Nanobody variants against the PX domain of sorting nexin-4

The target is the PX domain of sorting nexin-4 from Emericella nidulans. The site spans helices and neighboring loops and mixes hydrophobic with charged side chains.

Target sequence: VLECRVDTPIKENDGTKDAYISYLVTTHTDFKSFQKADFTVRRRFTDFVFLYKTLYREYPACAVPPLPDKHKMEYVRGDRFGAEFTTRRAWSLHRFLKRLTLHPVLRRAPLLAIFLESPDWNA

Starting nanobody: EVQLVESGGGLVQPGGSLTLSCAASGFTFSTYDMAWYRQAPGKKRELVAYIFSSGTDSYMDSVKGRFTISRDNAKNSVYLQMNSLRAEDTAVYYCAKEPSVFSSSPDGRQGYWGQGTLVTVSS

Folding the sequences together gives this model.
């Protein structure tokens, strides 16, 4: 099994121009490619963009799941840190990762394993 | 024993260029994905560029268009060409061997990186 959740948006670097939202990614797995069976990391939206684009380039024969549009309603309303926006985005990212973990080829991709487990992806 | 030795760091003016090299030994280099990470003072380590064993390369947005990752499987080496350097690129740069989901050995399933090479971009 390879099971993931995305939730718990948190504002990082609050009070600076570098402020962003991170999301908690929680994984449970019995795959031997992981160091632990249960682990968490925090990832920001641009990390998911990198994952999507990179998998798309490496696996052209696969139907890589689409990533949610980052600039819709909350961009227009100007509250990219608001609870409504960040909760909705967390759910969209959750669905994206769930589809990756169910894909027979993509679930085994080394980049996905690193994204889910590594503490050093985006430090 | 897995070893990664970075070199090529130094002091450079903004707009300048540097080439980082990483000599790898102790594993079958051609079958593993490789990457460059960096850690700026007071910041967490972050992924910079990723190169698959297939040769497919990918970049974080902060360096895309300025940095190029490459590998030479005959020399067991990975490189990072850094152009149009900016002050915010100042960091210790680490070469990394990424884990493989297909390895039967603990060393193959574990990530490694070296001691790093310092790049300082300053006038």
């Amino acid at each position: 099994v390879l099971e993931c959740r995305v939730d718990t948006p948190i504002k990082e670097n609050d009070g600076t121009k570098d402020a962003y939202i991170s999301y908690l990614v929680t994984t449970h797995t019995d795959f031997k490619s992981f160091q632990k069976a249960d682990f968490t990391v925090r990832r920001r939206f641009t990390d998911f963009v990198f994952l999507y684009k990179t998998l798309y380039r490496e696996y052209p024969a696969c139907a890589v799941p689409p990533l949610p549009d980052k600039h819709k309603m909350e961009y227009v309303r100007g509250d990219r840190f608001g609870a409504e926006f960040t909760t909705r985005r967390a759910w969209s990212l959750h669905r994206f990762l769930k589809r990756l973990t169910l894909h027979p080829v993509l679930r085994r991709a080394p980049l996905l394993a690193i994204f889910l487990e590594s503490p050093d992806w985006n430090a | 024993e897995v070893q990664l030795v970075e070199s090529g760091g130094g002091l450079v003016q903004p707009g300048g260029s540097l080439t980082l090299s990483c000599a790898a030994s102790g594993f079958t280099f051609s079958t593993y994905d490789m990457a460059w990470y960096r850690q700026a003072p007071g910041k967490k380590r972050e992924l910079v560029a990723y190169i698959f064993s297939s040769g497919t390369d990918s970049y974080m947005d902060s360096v895309k268009g300025r940095f190029t990752i490459s590998r030479d499987n005959a020399k067991n080496s990975v490189y990072l060409q850094m152009n149009s350097l900016r002050a915010e690129d100042t960091a210790v740069y680490y070469c990394a061997k990424e884990p493989s989901v297909f390895s039967s050995s603990p060393d193959g399933r574990q990530g490694y990186w070296g001691q790093g090479t310092l790049v300082t971009v300053s006038s």

All structures and binding changes are computed, not measured, and reflect how a structure prediction model rates each variant's interface. Numbering is sequential along each chain and follows no antibody scheme. Every mutation is in the binder and is made on the parent sequence, the best design up to that point.

1. Y50V+S58I changes two CDR2 residues. Tyr50 lies against target Leu111 and Ile114, while Ser58 contacts target Phe50 and hydrogen bonds to Thr54. The calculation strongly disfavors the pair. No reliable pose emerges; a lost aromatic contact or a lost hydrogen bond could each be responsible.

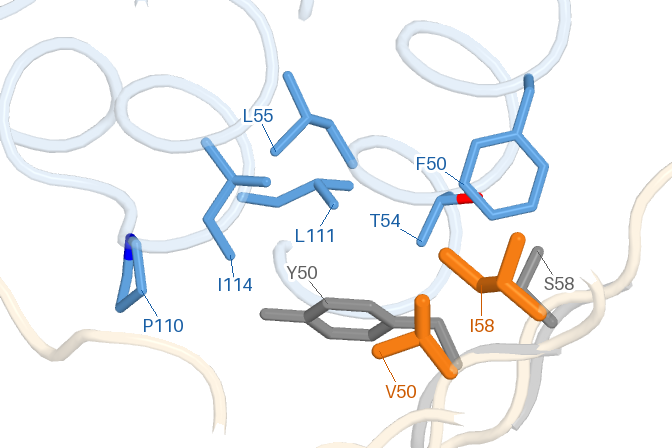
Y50V+S58I on the parent pose near target Phe50, Thr54, Leu111 and Ile114, with old side chains gray, new ones orange and target residues blue. Each close-up shows one of several predicted models, with close polar atoms joined by dashes; the description keeps to bonds found in a majority of the models.

2. S54R replaces a CDR2 serine that hydrogen bonds to target Glu58. Predicted affinity is about the same, and the mutation is not kept. Arg54 forms a salt bridge with Glu58 and hydrogen bonds to its backbone, gains perhaps offset by the cost of ordering a long side chain.

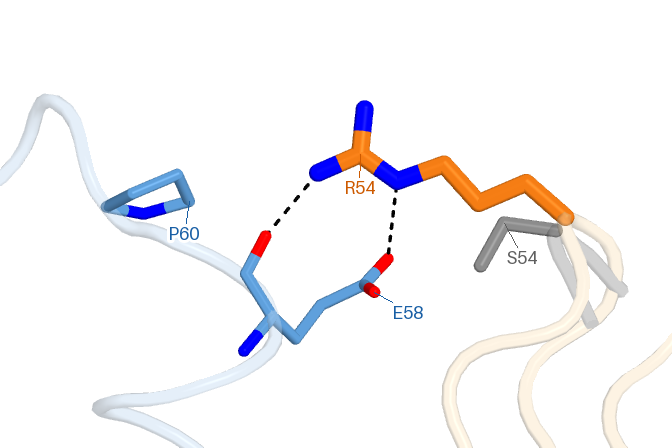
S54R beside target Glu58 and Pro60.

3. D33E+V101P alters Asp33 in CDR1, which grazes target Pro110, and Val101 in CDR3, which rests on target Ser33, Arg108 and Pro110. The design is predicted to bind far worse. Its placement is uncertain. Proline may distort CDR3, but the two effects cannot be separated.

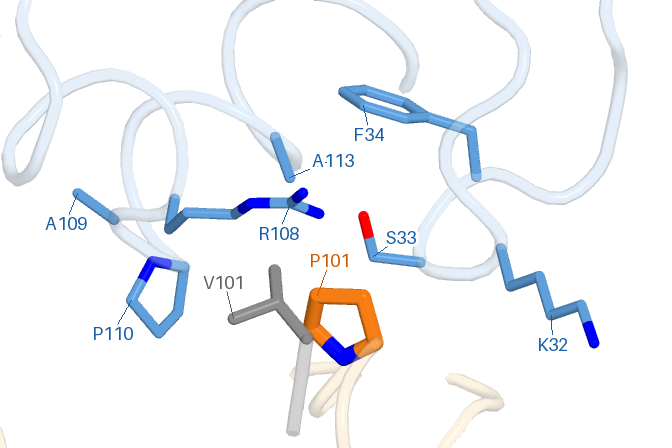
V101P on the parent pose near target Ser33, Arg108 and Pro110.

4. Y50F removes only the hydroxyl from the tyrosine facing target Leu111 and Ile114. The modelled interaction gets much weaker, with no dependable pose. The hydroxyl appears to matter, although the parent's contacts do not explain why.

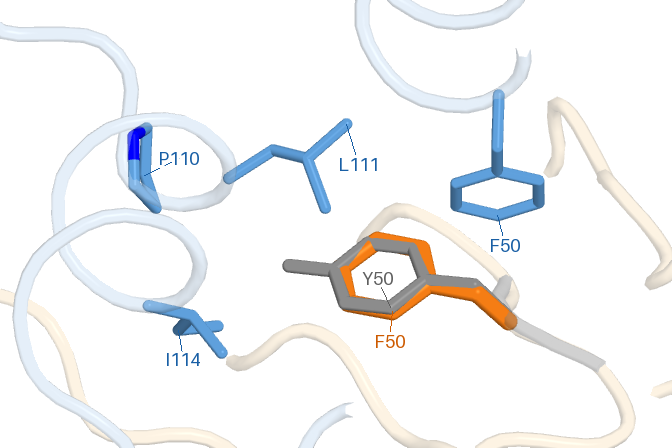
Y50F on the parent pose near target Leu111 and Ile114.

5. S58I, now alone, replaces the serine touching target Phe50 and Thr54. It underperforms badly in silico and cannot be placed with confidence. Isoleucine has no hydroxyl to bond with Thr54, and its branched side chain may crowd the helix.

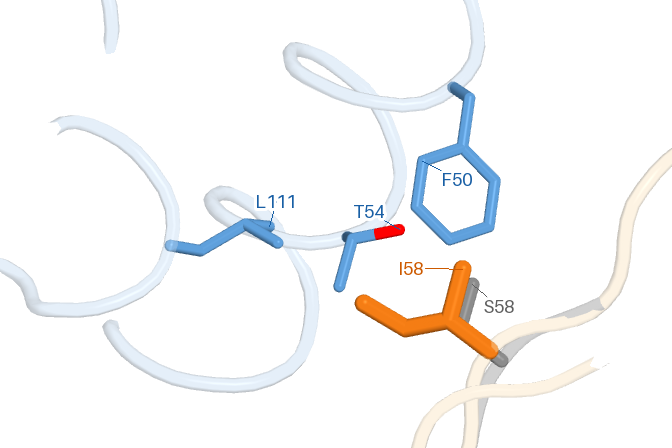
S58I on the parent pose near target Phe50 and Thr54.

6. R109N shortens a CDR3 residue linked to target Gln35 by a backbone hydrogen bond. Predicted affinity decreases sharply, and the binding geometry is unresolved. Arginine's reach or charge may help hold the loop against the target.

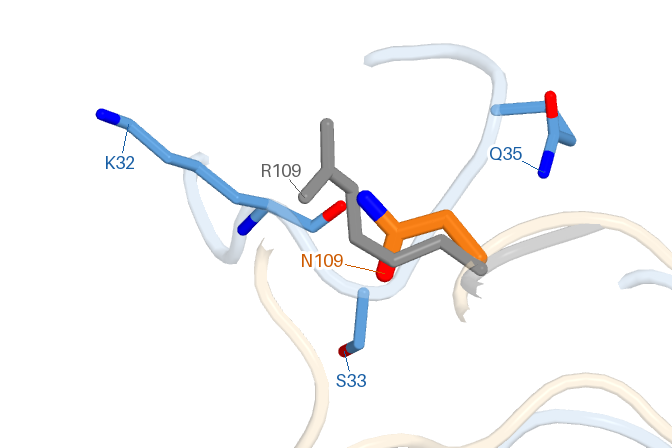
R109N on the parent pose near target Ser33 and Gln35.

7. S54H puts a ring in place of the serine bonded to target Glu58. The calculation strongly disfavors it and finds no convincing pose. Since arginine is tolerated, size alone is an unlikely cause; the stiffer, mostly neutral histidine may adapt poorly to Glu58.

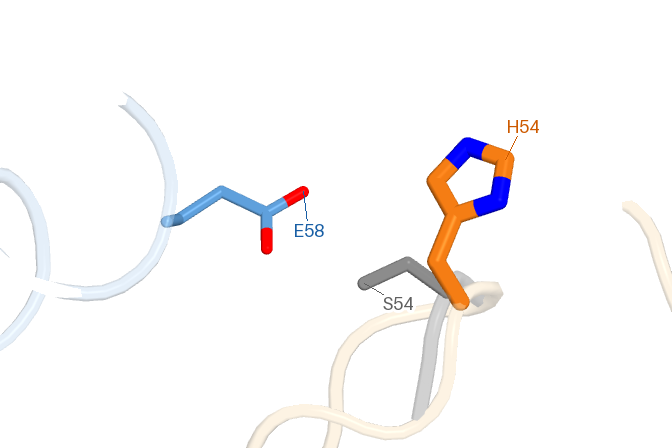
S54H on the parent pose near target Glu58.

8. S58Y+F102Q changes Ser58, beside target Phe50 and Thr54, and Phe102 in CDR3, which only brushes target Arg108. The design is predicted to bind much worse, and its contacts are uncertain. Tyrosine may be too bulky at position 58, though Gln102 could also contribute.

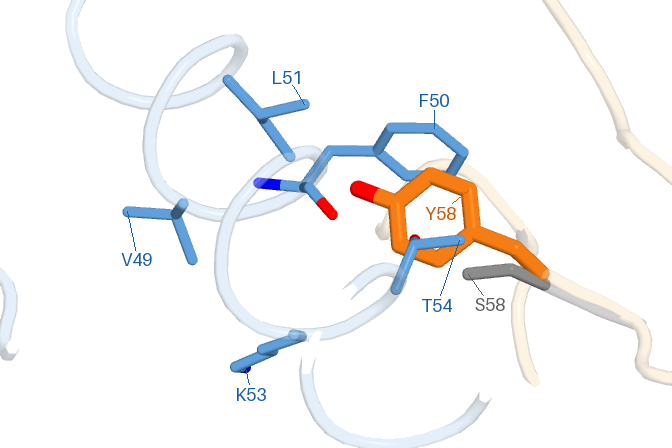
S58Y on the parent pose near target Phe50, Lys53 and Thr54.

9. S58G removes the side chain that meets target Phe50 and Thr54. The modelled interaction weakens greatly, leaving no trustworthy pose. With both glycine and isoleucine disfavored, serine's compact hydrogen bond to Thr54 is probably important.

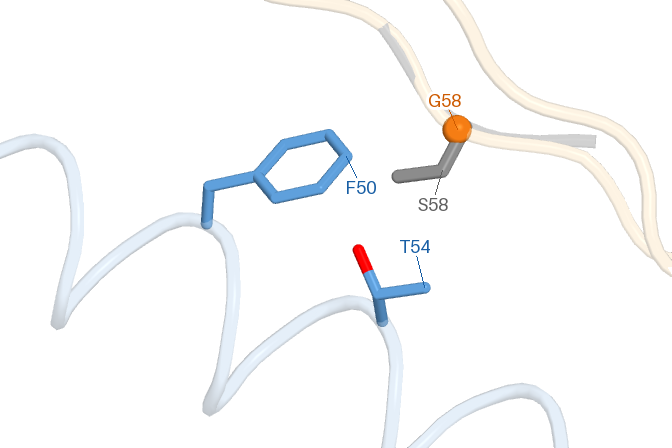
S58G on the parent pose near target Phe50 and Thr54.

10. S100N changes a CDR3 serine that has no consistent target contact. Predicted affinity increases greatly, and this design becomes the parent sequence. Asn100 only skims target Pro110, but binder Val101 gains a backbone hydrogen bond to target Ser33 and a contact with Ala113, and binder Arg109 now meets Ser33 too. The benefit is probably indirect, through a better seated loop.

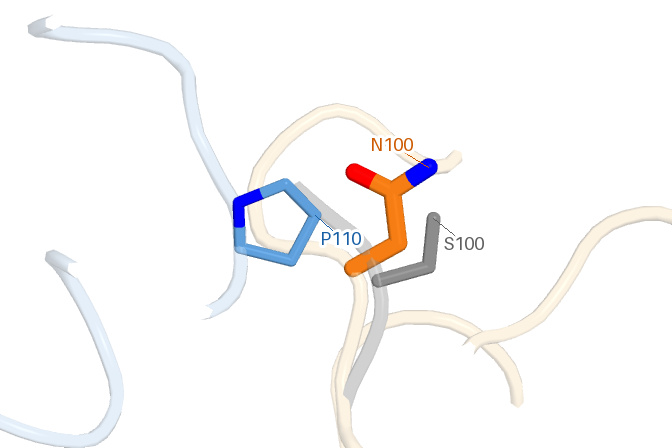
S100N beside target Pro110.

11. F52T replaces a CDR2 ring lying against target Thr54 and Glu58. The design outperforms the parent sequence in silico, so F52T is carried forward with S100N. Thr52 touches Glu58 and hydrogen bonds to it, suggesting that a small hydroxyl side chain suits this carboxylate better than a nonpolar ring.

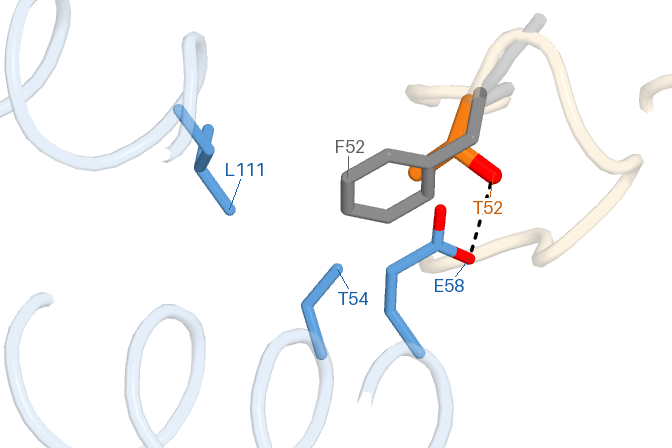
F52T beside target Thr54, Glu58 and Leu111.

12. T56G removes a CDR2 side chain that contacts target Arg57 and hydrogen bonds to Glu58. The calculation strongly disfavors the change, and no pose is well supported. Losing these contacts, or loosening the loop with glycine, is a plausible cause.

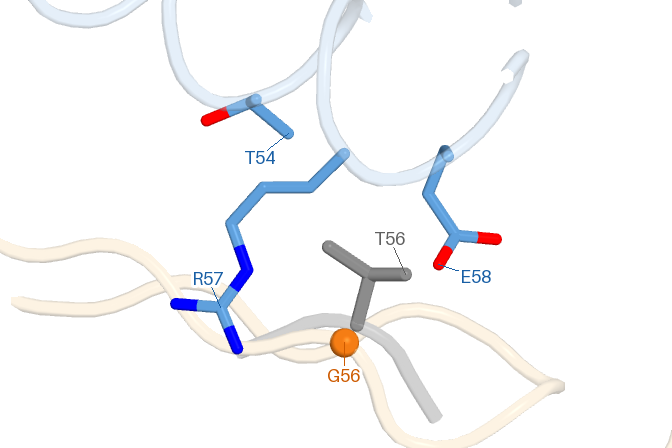
T56G beside target Thr54, Arg57 and Glu58.

13. F102D substitutes an acid for Phe102, which in the current parent sequence sits against target Phe31 and Arg108. Predicted affinity falls steeply, with no clear binding mode. Any attraction to Arg108 apparently cannot replace the aromatic packing.

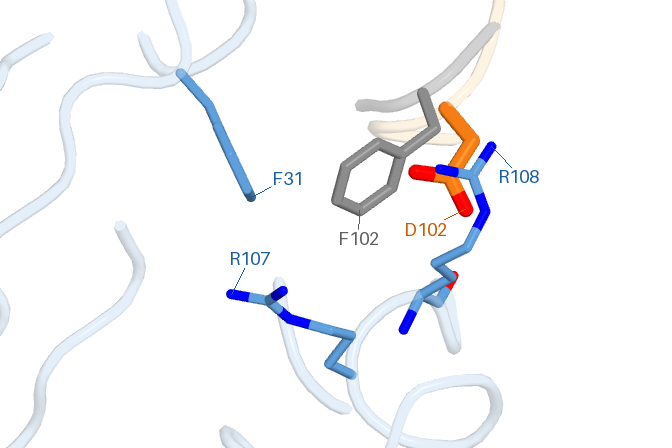
F102D on the parent pose near target Phe31, Arg107 and Arg108.

14. Y50V+S54G trims Tyr50, now touching target Phe50, Leu111 and Ile114, and Ser54, still bonded to target Glu58. The design underperforms by a wide margin in silico and lacks a reliable pose. This fits the sensitivity seen with Y50F, although the share due to Gly54 is unknown.

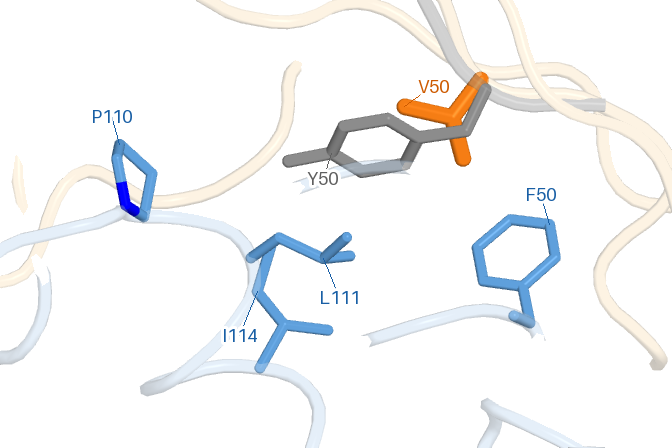
Y50V on the parent pose near target Phe50, Leu111 and Ile114.

15. S54K+F102W changes the serine bonded to target Glu58 and the phenylalanine against target Phe31 and Arg108. The design is predicted to bind better, and both mutations are kept. Lys54 rests on Glu58 without the former hydrogen bond, while Trp102 retains both neighbors and adds target Phe34. The larger ring may explain the gain, but neither mutation is tested alone.

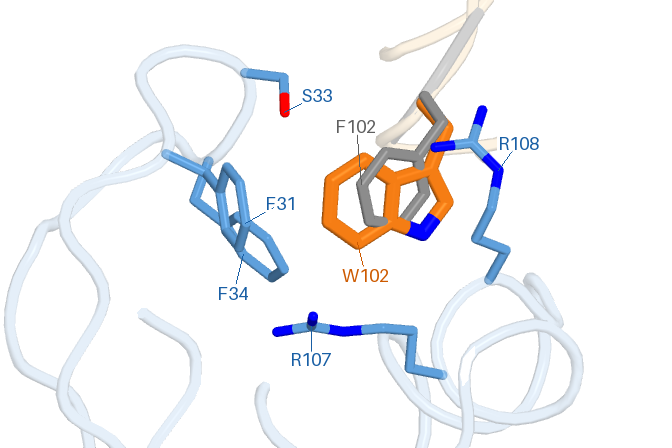
F102W beside target Phe31, Phe34 and Arg108.

The best design overall is F52T+S54K+S100N+F102W, predicted to bind far better than the starting nanobody.

Final sequence: EVQLVESGGGLVQPGGSLTLSCAASGFTFSTYDMAWYRQAPGKKRELVAYITSKGTDSYMDSVKGRFTISRDNAKNSVYLQMNSLRAEDTAVYYCAKEPNVWSSSPDGRQGYWGQGTLVTVSS

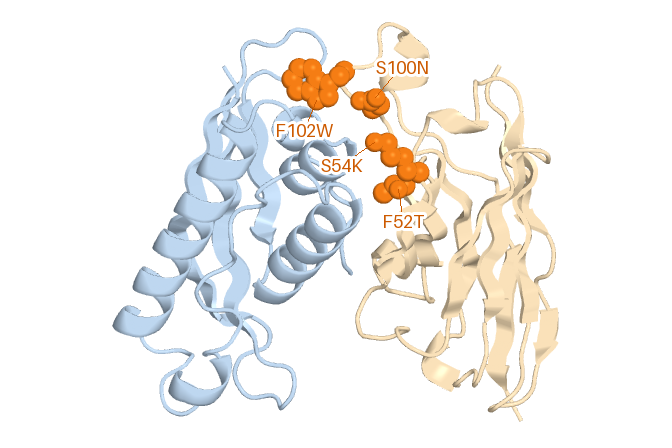
The final complex, with the target pale blue, the binder pale orange and side chains that differ from the start as orange spheres.

Against this target, the predictions favor a polar CDR2 along the helix bearing Thr54, Arg57 and Glu58. Small hydroxyl side chains suit it: binder Ser58 hydrogen bonds to target Thr54, and binder Thr52 and Thr56 to target Glu58. Binder position 54 accepts serine, arginine or, alongside Trp102, lysine. Binder Tyr50 covers the hydrophobic patch of target Phe50, Leu111 and Ile114 and is favored with its hydroxyl intact.

In CDR3, the predictions favor Asn100 beside target Pro110, Val101 with its backbone bonded to target Ser33, an aromatic residue at 102 against target Phe31 and Arg108, and arginine at 109. The model also shows salt bridges from binder Asp57 to target Arg57 and from framework Arg45 to target Asp120, with framework Leu47 against target Phe50 and Trp121, but these positions are not varied.

The calculation argues against phenylalanine at binder position 50, histidine at 54, glycine at 56, glycine or isoleucine at 58, aspartate at 102 and asparagine at 109. Valine at 50, tyrosine at 58 and proline at 101 also warrant caution, though each appears only in disfavored pairs.